Q: The starting design is a 63-residue minibinder against a bacterial Fido domain-containing protein.

The target sequence is MGETGTGRLEPVWIEKAVALAIHDRQLAEHGGSVGTRDEGMLESALARPVHQWTYGEEDRCHLAAAYAFGIARNHPFVDGNKRTGWVLARLFLALNRIELRFEAAAAIKAMLELAAGNLSQKELADWFRAHLLSP

The starting binder is DLFDAFARLLFERVKAFSAAPEGDLPRVFEESKAAFRRYSEEHGSSPSGDEELLRKILANVRR

The two are predicted to dock like this:
Amino acid sequence: MGETGTGRLEPVWIEKAVALAIHDRQLAEHGGSVGTRDEGMLESALARPVHQWTYGEEDRCHLAAAYAFGIARNHPFVDGNKRTGWVLARLFLALNRIELRFEAAAAIKAMLELAAGNLSQKELADWFRAHLLSP
Amino acid sequence: DLFDAFARLLFERVKAFSAAPEGDLPRVFEESKAAFRRYSEEHGSSPSGDEELLRKILANVRR
Repeated sequence: MGETGTGRLEPVWIEKAVALAIHDRQLAEHGGSVGTRDEGMLESALARPVHQWTYGEEDRCHLAAAYAFGIARNHPFVDGNKRTGWVLARLFLALNRIELRFEAAAAIKAMLELAAGNLSQKELADWFRAHLLSP
Repeated sequence: DLFDAFARLLFERVKAFSAAPEGDLPRVFEESKAAFRRYSEEHGSSPSGDEELLRKILANVRR
């Protein structure tokens, strides 16, 4: 009888303090102007995947894409939004035991298209699925 | 590459926390601090926020 486990396993989420620390390192490594342009937009971006999960989304790749999409589109920081969004999505997958394999050029292209409005959250989720490290 | 050096280190440490038995977490934490310090020295970057980042990663993994 395998009826146990009908409850949904909640993912490990990215906290604001973690997002801020990652952003600081992106600026330290890549340069750019410091600062948070809009803290409410940061909080909204971090809440997006939690809200989607609450309303039934269980695909971790879709939830990871929501992190990247939220940061890249909401622009909560003065600089480093694309890089930060990308790292947050990857961190979410890693904290939830999902590994990716990809070439950097493909990832850069995907993130630039997302930021330009040429790649939907769903298309980014599909990109993550296509680049899972699988046996 | 645009993402690789710090992100690679970060994900290596997340994996180490996730795989470690609870009794090893203090050791993994100290090793991770040392690894971030080495990264900062090699790349001339500020280590601002490293300990807080690691504490939040540890807290998330232990949930």

How does it sit?

A: In the binder's first helix, Phe11 and Val14 cover the target's Arg90, Leu91, Ala94 and Leu95, while binder Phe3, just ahead of that helix, rests against target Arg83, Trp86 and Ile108. The binder's Phe6, Tyr39, Ser40 and Asp50 gather around target Arg25, and its third helix lies along target Ala17, Val18 and Ala21. All structures and outcomes here are a structural model's predictions, plausible but unconfirmed by measurement.

Q: Each round compares a variant with the reference, the best design so far. What does tryptophan in place of the binder's Ser45 do?

A: It scores below the reference. This loop serine only grazes target Arg25 and Ala28, whereas tryptophan presses against both and reaches Asp24. Other contacts form, but binder Leu53 loses target Ile22, so accommodating the large ring may disturb the fit elsewhere.

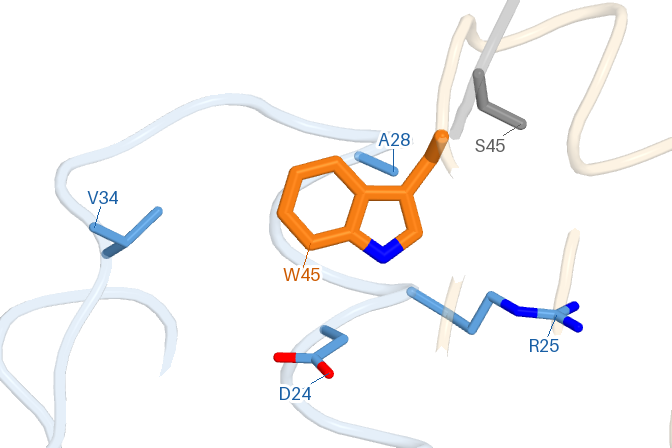
Tryptophan (orange) in place of Ser45 (gray), with target Asp24, Arg25, Ala28 and Val34 in blue. These views use one predicted model apiece and draw its polar contacts as dashes; a bond that most other predictions lack is treated as absent in the text.

Q: And glutamine in place of Asp1, at the binder's N-terminus?

A: That scores level with the reference. Aspartate lies against target Ala104, while glutamine just brushes target Ile108. Neither the charge nor the old contact appears essential.

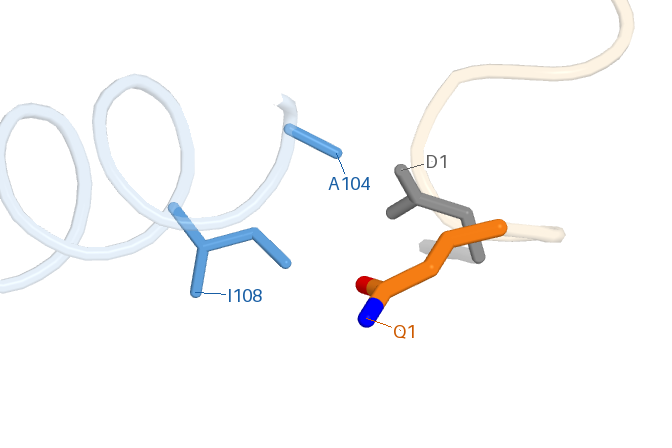
Glutamine in place of Asp1, with target Ala104 and Ile108.

Q: What about methionine in place of Asp1?

A: Again the two score about the same. Residue 1 now hydrogen-bonds to target Arg83 through its backbone, but binder Lys15 loses its salt bridge to target Glu99, among other shifts. The gains and losses may cancel.

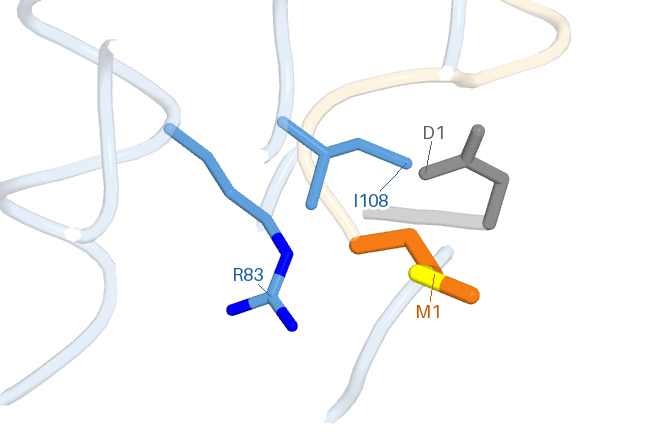
Methionine in place of Asp1, with the old binder overlaid on the new pose, beside target Arg83 and Ile108.

Q: How does aspartate in place of the binder's Leu2 fare?

A: It scores above the reference and takes over that role. The loop leucine has no lasting target contact, and aspartate only skims target His30, so contacts explain little. A charged side chain may suit an exposed spot, and acidic residues are often favorable near a helix's N-terminal end.

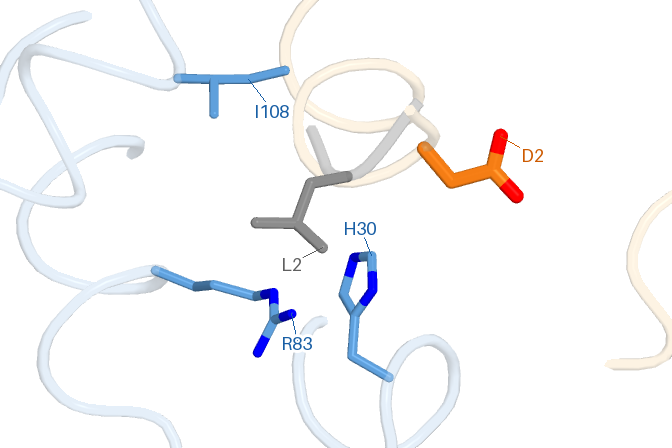
Aspartate in place of Leu2, with target His30, Arg83 and Ile108.

Q: With Asp2 carried forward in the binder, what of tryptophan in place of Leu10 together with valine in place of Arg63?

A: The pair scores far below the reference and cannot be placed reliably on the target. Beforehand, Leu10 in the binder's first helix lightly touches target Ile22 and Val87, and its terminal Arg63 brushes target Val12 and Trp13. Tryptophan may be too bulky for that space, but the substitutions' effects cannot be separated.

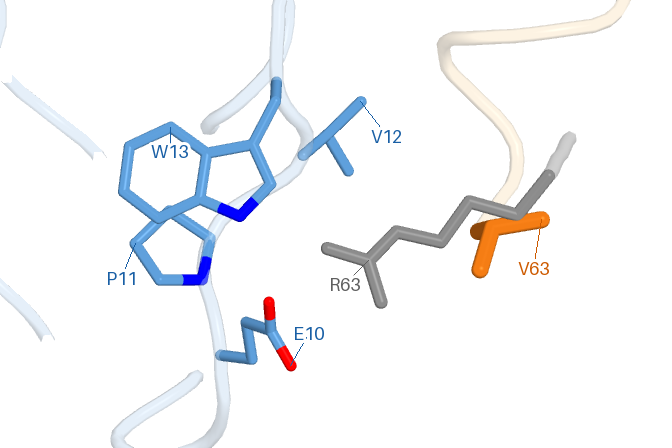
Valine in place of Arg63, overlaid on the earlier design's pose, with target Glu10, Pro11, Val12 and Trp13.

Q: Back in the binder's loop, what about tyrosine in place of Ser45?

A: It scores on a par with the reference, so serine stays. Tyrosine turns faint contacts with target Arg25, Ala28 and Glu29 into close packing and hydrogen-bonds to Arg25. As with tryptophan, more contact from this position brings no benefit.

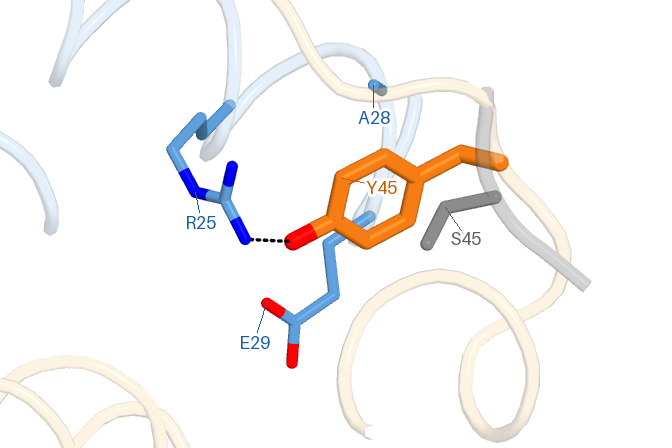
Tyrosine in place of Ser45, with target Arg25, Ala28 and Glu29.

Q: What happens with aspartate in place of Phe36, in the binder's second helix?

A: The variant scores far below the reference. Phenylalanine only grazes target Arg25, and aspartate keeps no target contact. Binder Tyr39 also loses its hydrogen bond to target Glu29, although binder Asn60 gains bonds to the target's backbone. The ring probably supports the binder's own core, where a charge would be costly.

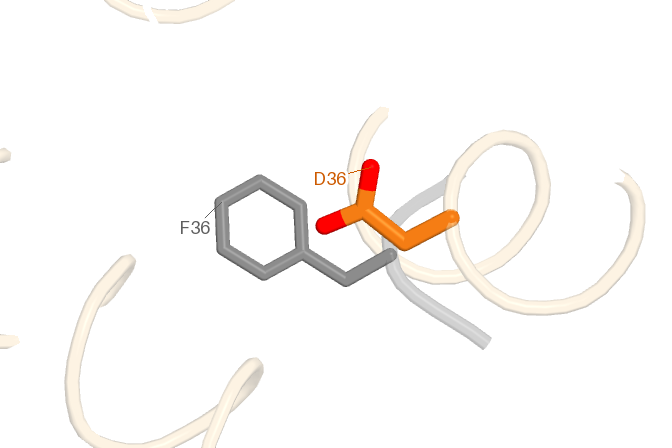
Aspartate in place of Phe36, with no target residue near enough to show.

Q: Suppose that helix has arginine in place of Tyr39 and glutamate in place of Ser40?

A: Together they score below the reference. Hydrogen bonds give way to salt bridges, from position 39 to target Glu29 and from position 40 to target Arg25. That sounds complementary, but the new arginine also sits near the positive Arg25. Repulsion may contribute, though this round alone cannot assign blame.

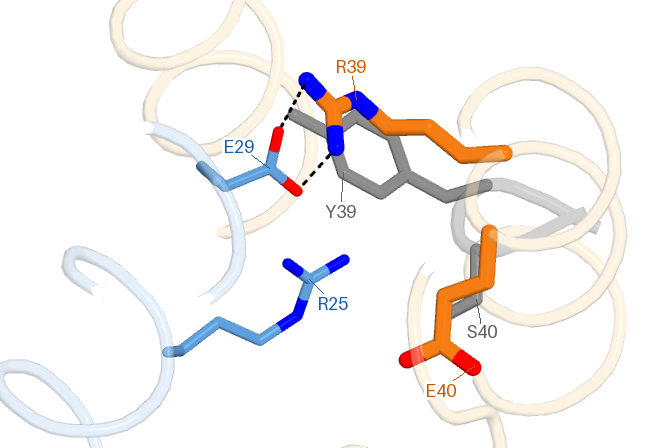
Arginine in place of Tyr39 and glutamate in place of Ser40, with target Arg25 and Glu29.

Q: In the binder's third helix, what about lysine in place of Leu53 plus isoleucine in place of Asn60?

A: This scores far below the reference, leaving the binder's position uncertain. In the reference, Leu53 rests on target Ala21, and Asn60 lies loosely by target Val12, Trp13, Glu15, Val18 and Leu95. Lysine brings charge to a nonpolar contact, while isoleucine removes a side chain capable of hydrogen bonding. Either or both could be responsible.

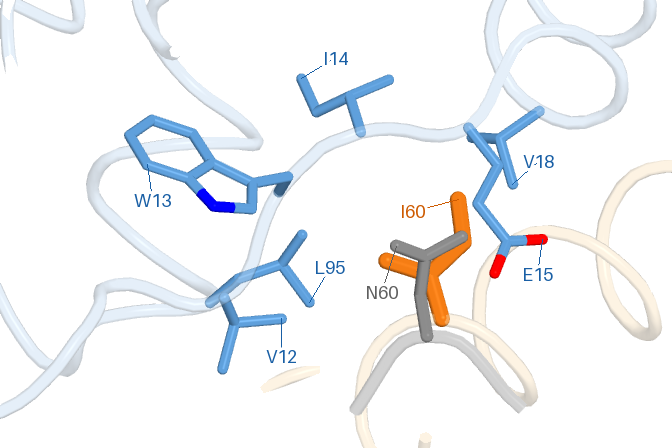
Isoleucine in place of Asn60, overlaid on the earlier design's pose, with target Val12 through Glu15, Val18 and Leu95.

Q: And glycine in place of the binder's Tyr39?

A: Glycine scores below the reference. Tyrosine both lies against target Glu29 and hydrogen-bonds to it, and glycine does neither. Binder Asp4 also ends up near that like-charged glutamate. The missing side chain is a likely cause, and glycine may loosen the helix too.

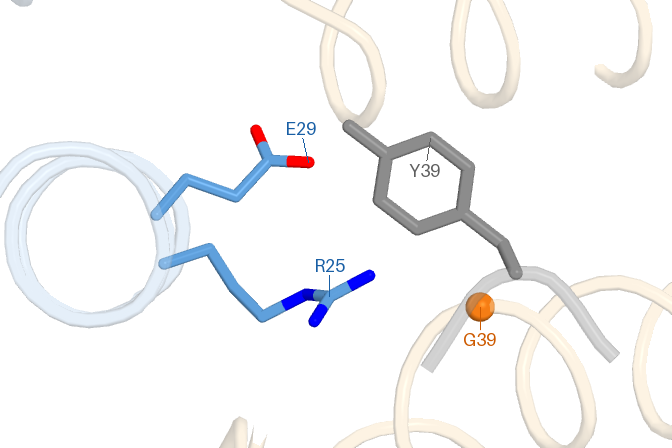
Glycine in place of Tyr39, with target Arg25 and Glu29.

Q: How does glutamate in place of the binder's Phe36 compare?

A: It scores far below the reference, and no dependable arrangement of the complex emerges. Phenylalanine's slight touch on target Arg25 hardly accounts for that. Both acidic replacements fare badly, which strengthens the inference that the ring supports the binder's fold.

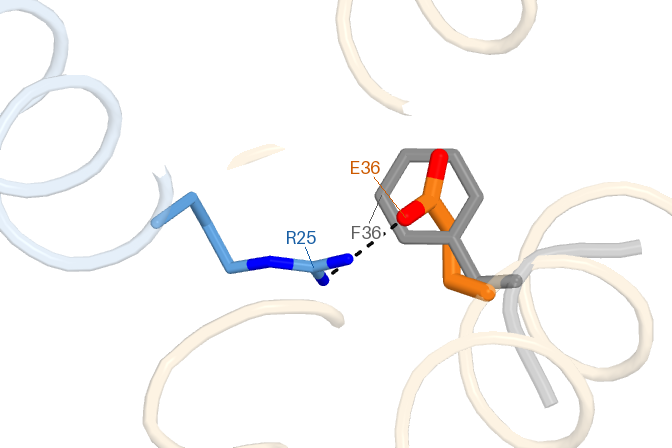
Glutamate in place of Phe36, with target Arg25.

Q: What does arginine in place of the binder's Tyr39 do alone?

A: It scores about even with the reference, and tyrosine is retained. Arginine still lies against target Glu29, with a salt bridge replacing the hydrogen bond, so a long side chain with a suitable polar tip seems sufficient. The earlier pair's drop therefore points to glutamate at binder position 40, alone or in combination.

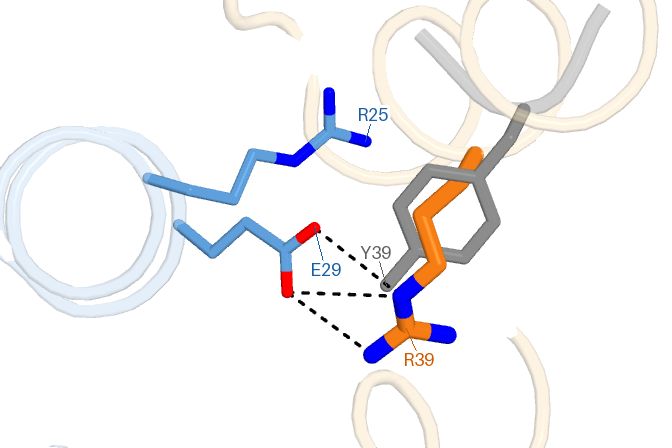
Arginine in place of Tyr39, with target Arg25 and Glu29.

Q: What about leucine in place of Lys56, in the binder's third helix?

A: Leucine scores above the reference and is carried forward. Both side chains rest on target Ala17 and Val18, but leucine plausibly suits that nonpolar patch better, and it favors a helix. Packing also appears elsewhere, including binder Ala7 against target Arg90 and binder Tyr39 against target Arg25.

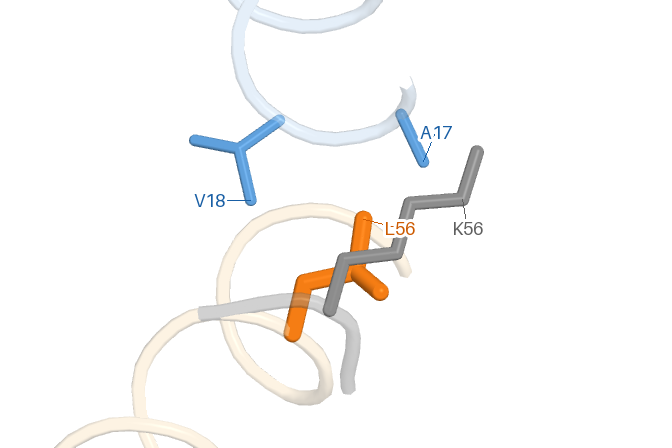
Leucine in place of Lys56, with target Ala17 and Val18.

Q: And valine in place of Phe11, in the binder's first helix?

A: That scores above the reference and becomes the new one. Phenylalanine contacts target Ala94 and Glu99. Valine keeps only Ala94, while binder Lys15 settles against Glu99. The smaller residue may let the helix seat more comfortably, though the contacts do not establish why.

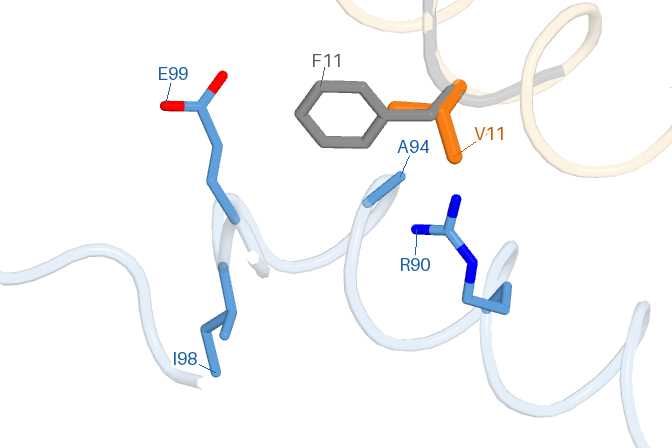
Valine in place of Phe11, with target Arg90, Ala94, Ile98 and Glu99.

Q: What comes of alanine in place of the binder's Ser40?

A: It scores level, leaving the reference unchanged. Serine's hydrogen bond to target Arg25 gives way to a glancing touch. Either that bond is worth little, or alanine's preference for helices offsets its loss.

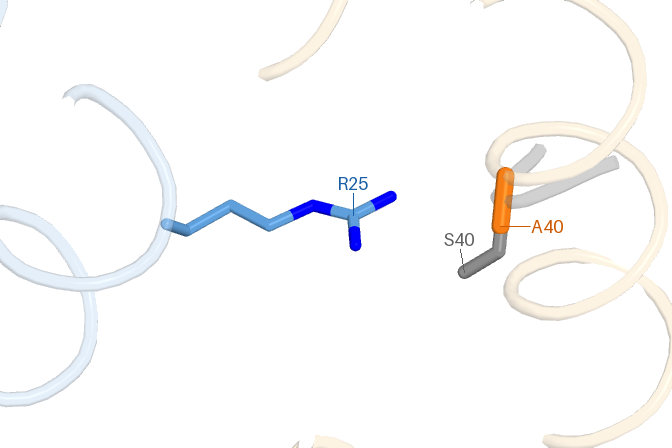
Alanine in place of Ser40, with target Arg25.

Q: Further along the binder's second helix, what about arginine in place of His43?

A: The variant scores much like the reference and is not kept. Histidine has no persistent target contact, whereas arginine reaches target Glu29 and forms a salt bridge. Water competes for surface charges, which may be why the pairing adds so little.

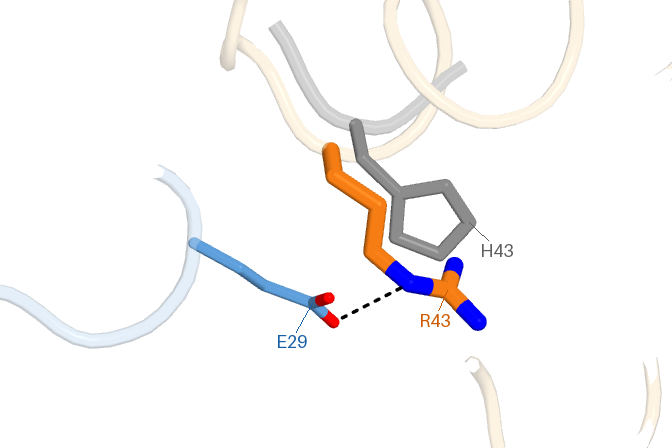
Arginine in place of His43, with target Glu29.

Q: And glutamate in place of Ala16, in the binder's first helix?

A: The two designs score alike, so alanine remains. Neither residue holds a contact with the target, consistent with a position facing away from the interface.

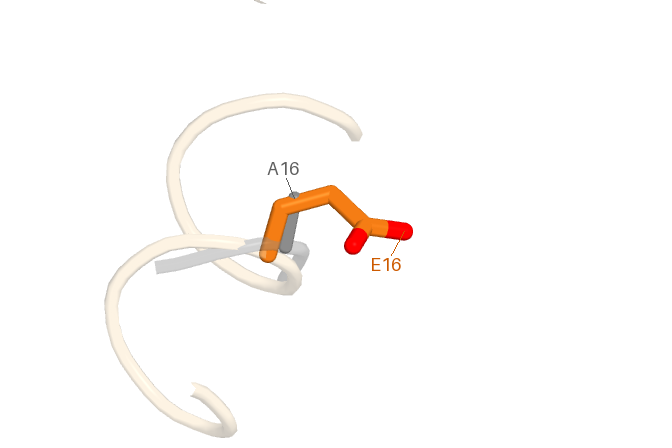
Glutamate in place of Ala16, with no target residue within drawing range.

Q: What if the binder has alanine in place of Ser40 along with leucine in place of Ile57?

A: The combination scores above the reference, and both are kept. Alanine again gives up the hydrogen bond to target Arg25. In the binder's third helix, Ile57 has no stable target contact, but leucine, branching further from the backbone, reaches target Leu91. Binder Asn60 also gains hydrogen bonds to the backbone of target Trp13 and Glu15. Since alanine alone is neutral, leucine probably supplies the gain, though the two could cooperate.

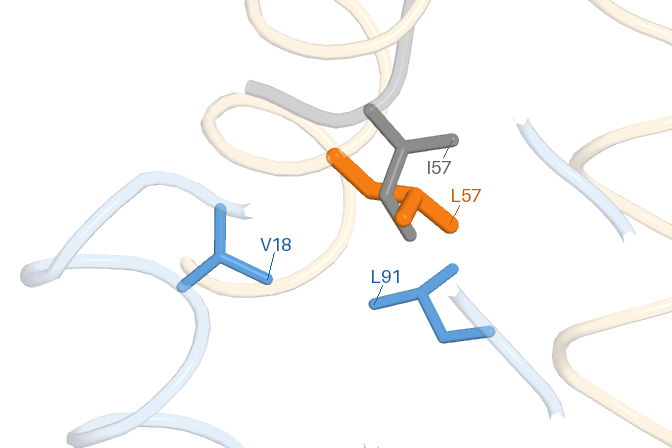
Leucine in place of Ile57, with target Val18 and Leu91.

Q: Which design is best overall?

A: That latest variant, which carries Asp2, Val11, Ala40, Leu56 and Leu57. It scores far above the start, and its interface is predicted with confidence.

Its sequence is DDFDAFARLLVERVKAFSAAPEGDLPRVFEESKAAFRRYAEEHGSSPSGDEELLRLLLANVRR

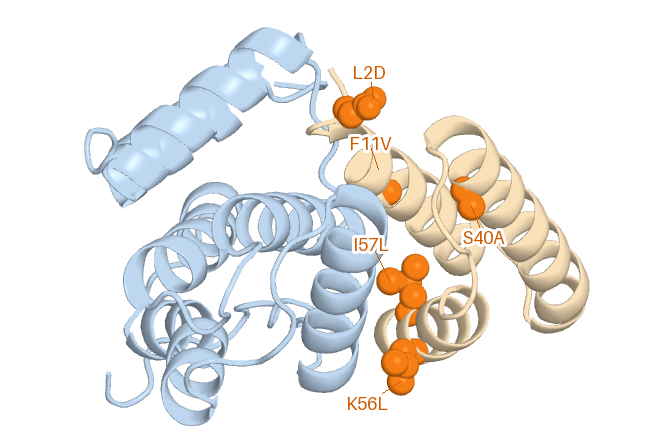
The final complex, with the target in pale blue, the binder in pale orange and side chains that differ from the start as orange spheres.

Q: What does this target want from a binder?

A: The predictions favor modestly sized nonpolar side chains along the target's helices. Binder Val11, Val14, Leu57 and Val61 cover target Leu91, Ala94 and Leu95, while binder Leu10, Leu53 and Leu56 meet target Ile22, Ala21 and Ala17. The aromatic binder Phe3, never varied here, nestles among target residues including Trp86, Ile108 and Met111.

Polar partners surround this packing. Binder Asp4, Lys15 and Asp50 pair with target Arg90, Glu99 and Arg25, respectively, and binder Asn60 bonds to the target's backbone, although no round isolates their contributions. Binder position 39 suits tyrosine or arginine, either of which reaches target Glu29. With little direct contact, aspartate is favored over leucine at binder position 2, and phenylalanine over acidic residues at 36.

The predictions also argue against glycine at binder position 39 and tryptophan at 45, and against combining Trp10 with Val63, Lys53 with Ile60, or Arg39 with Glu40. Extra rings and salt bridges around target Arg25 and Glu29 bring no gain, so for predicted binding, a well-fitted nonpolar surface appears to matter more than added contacts at the edge.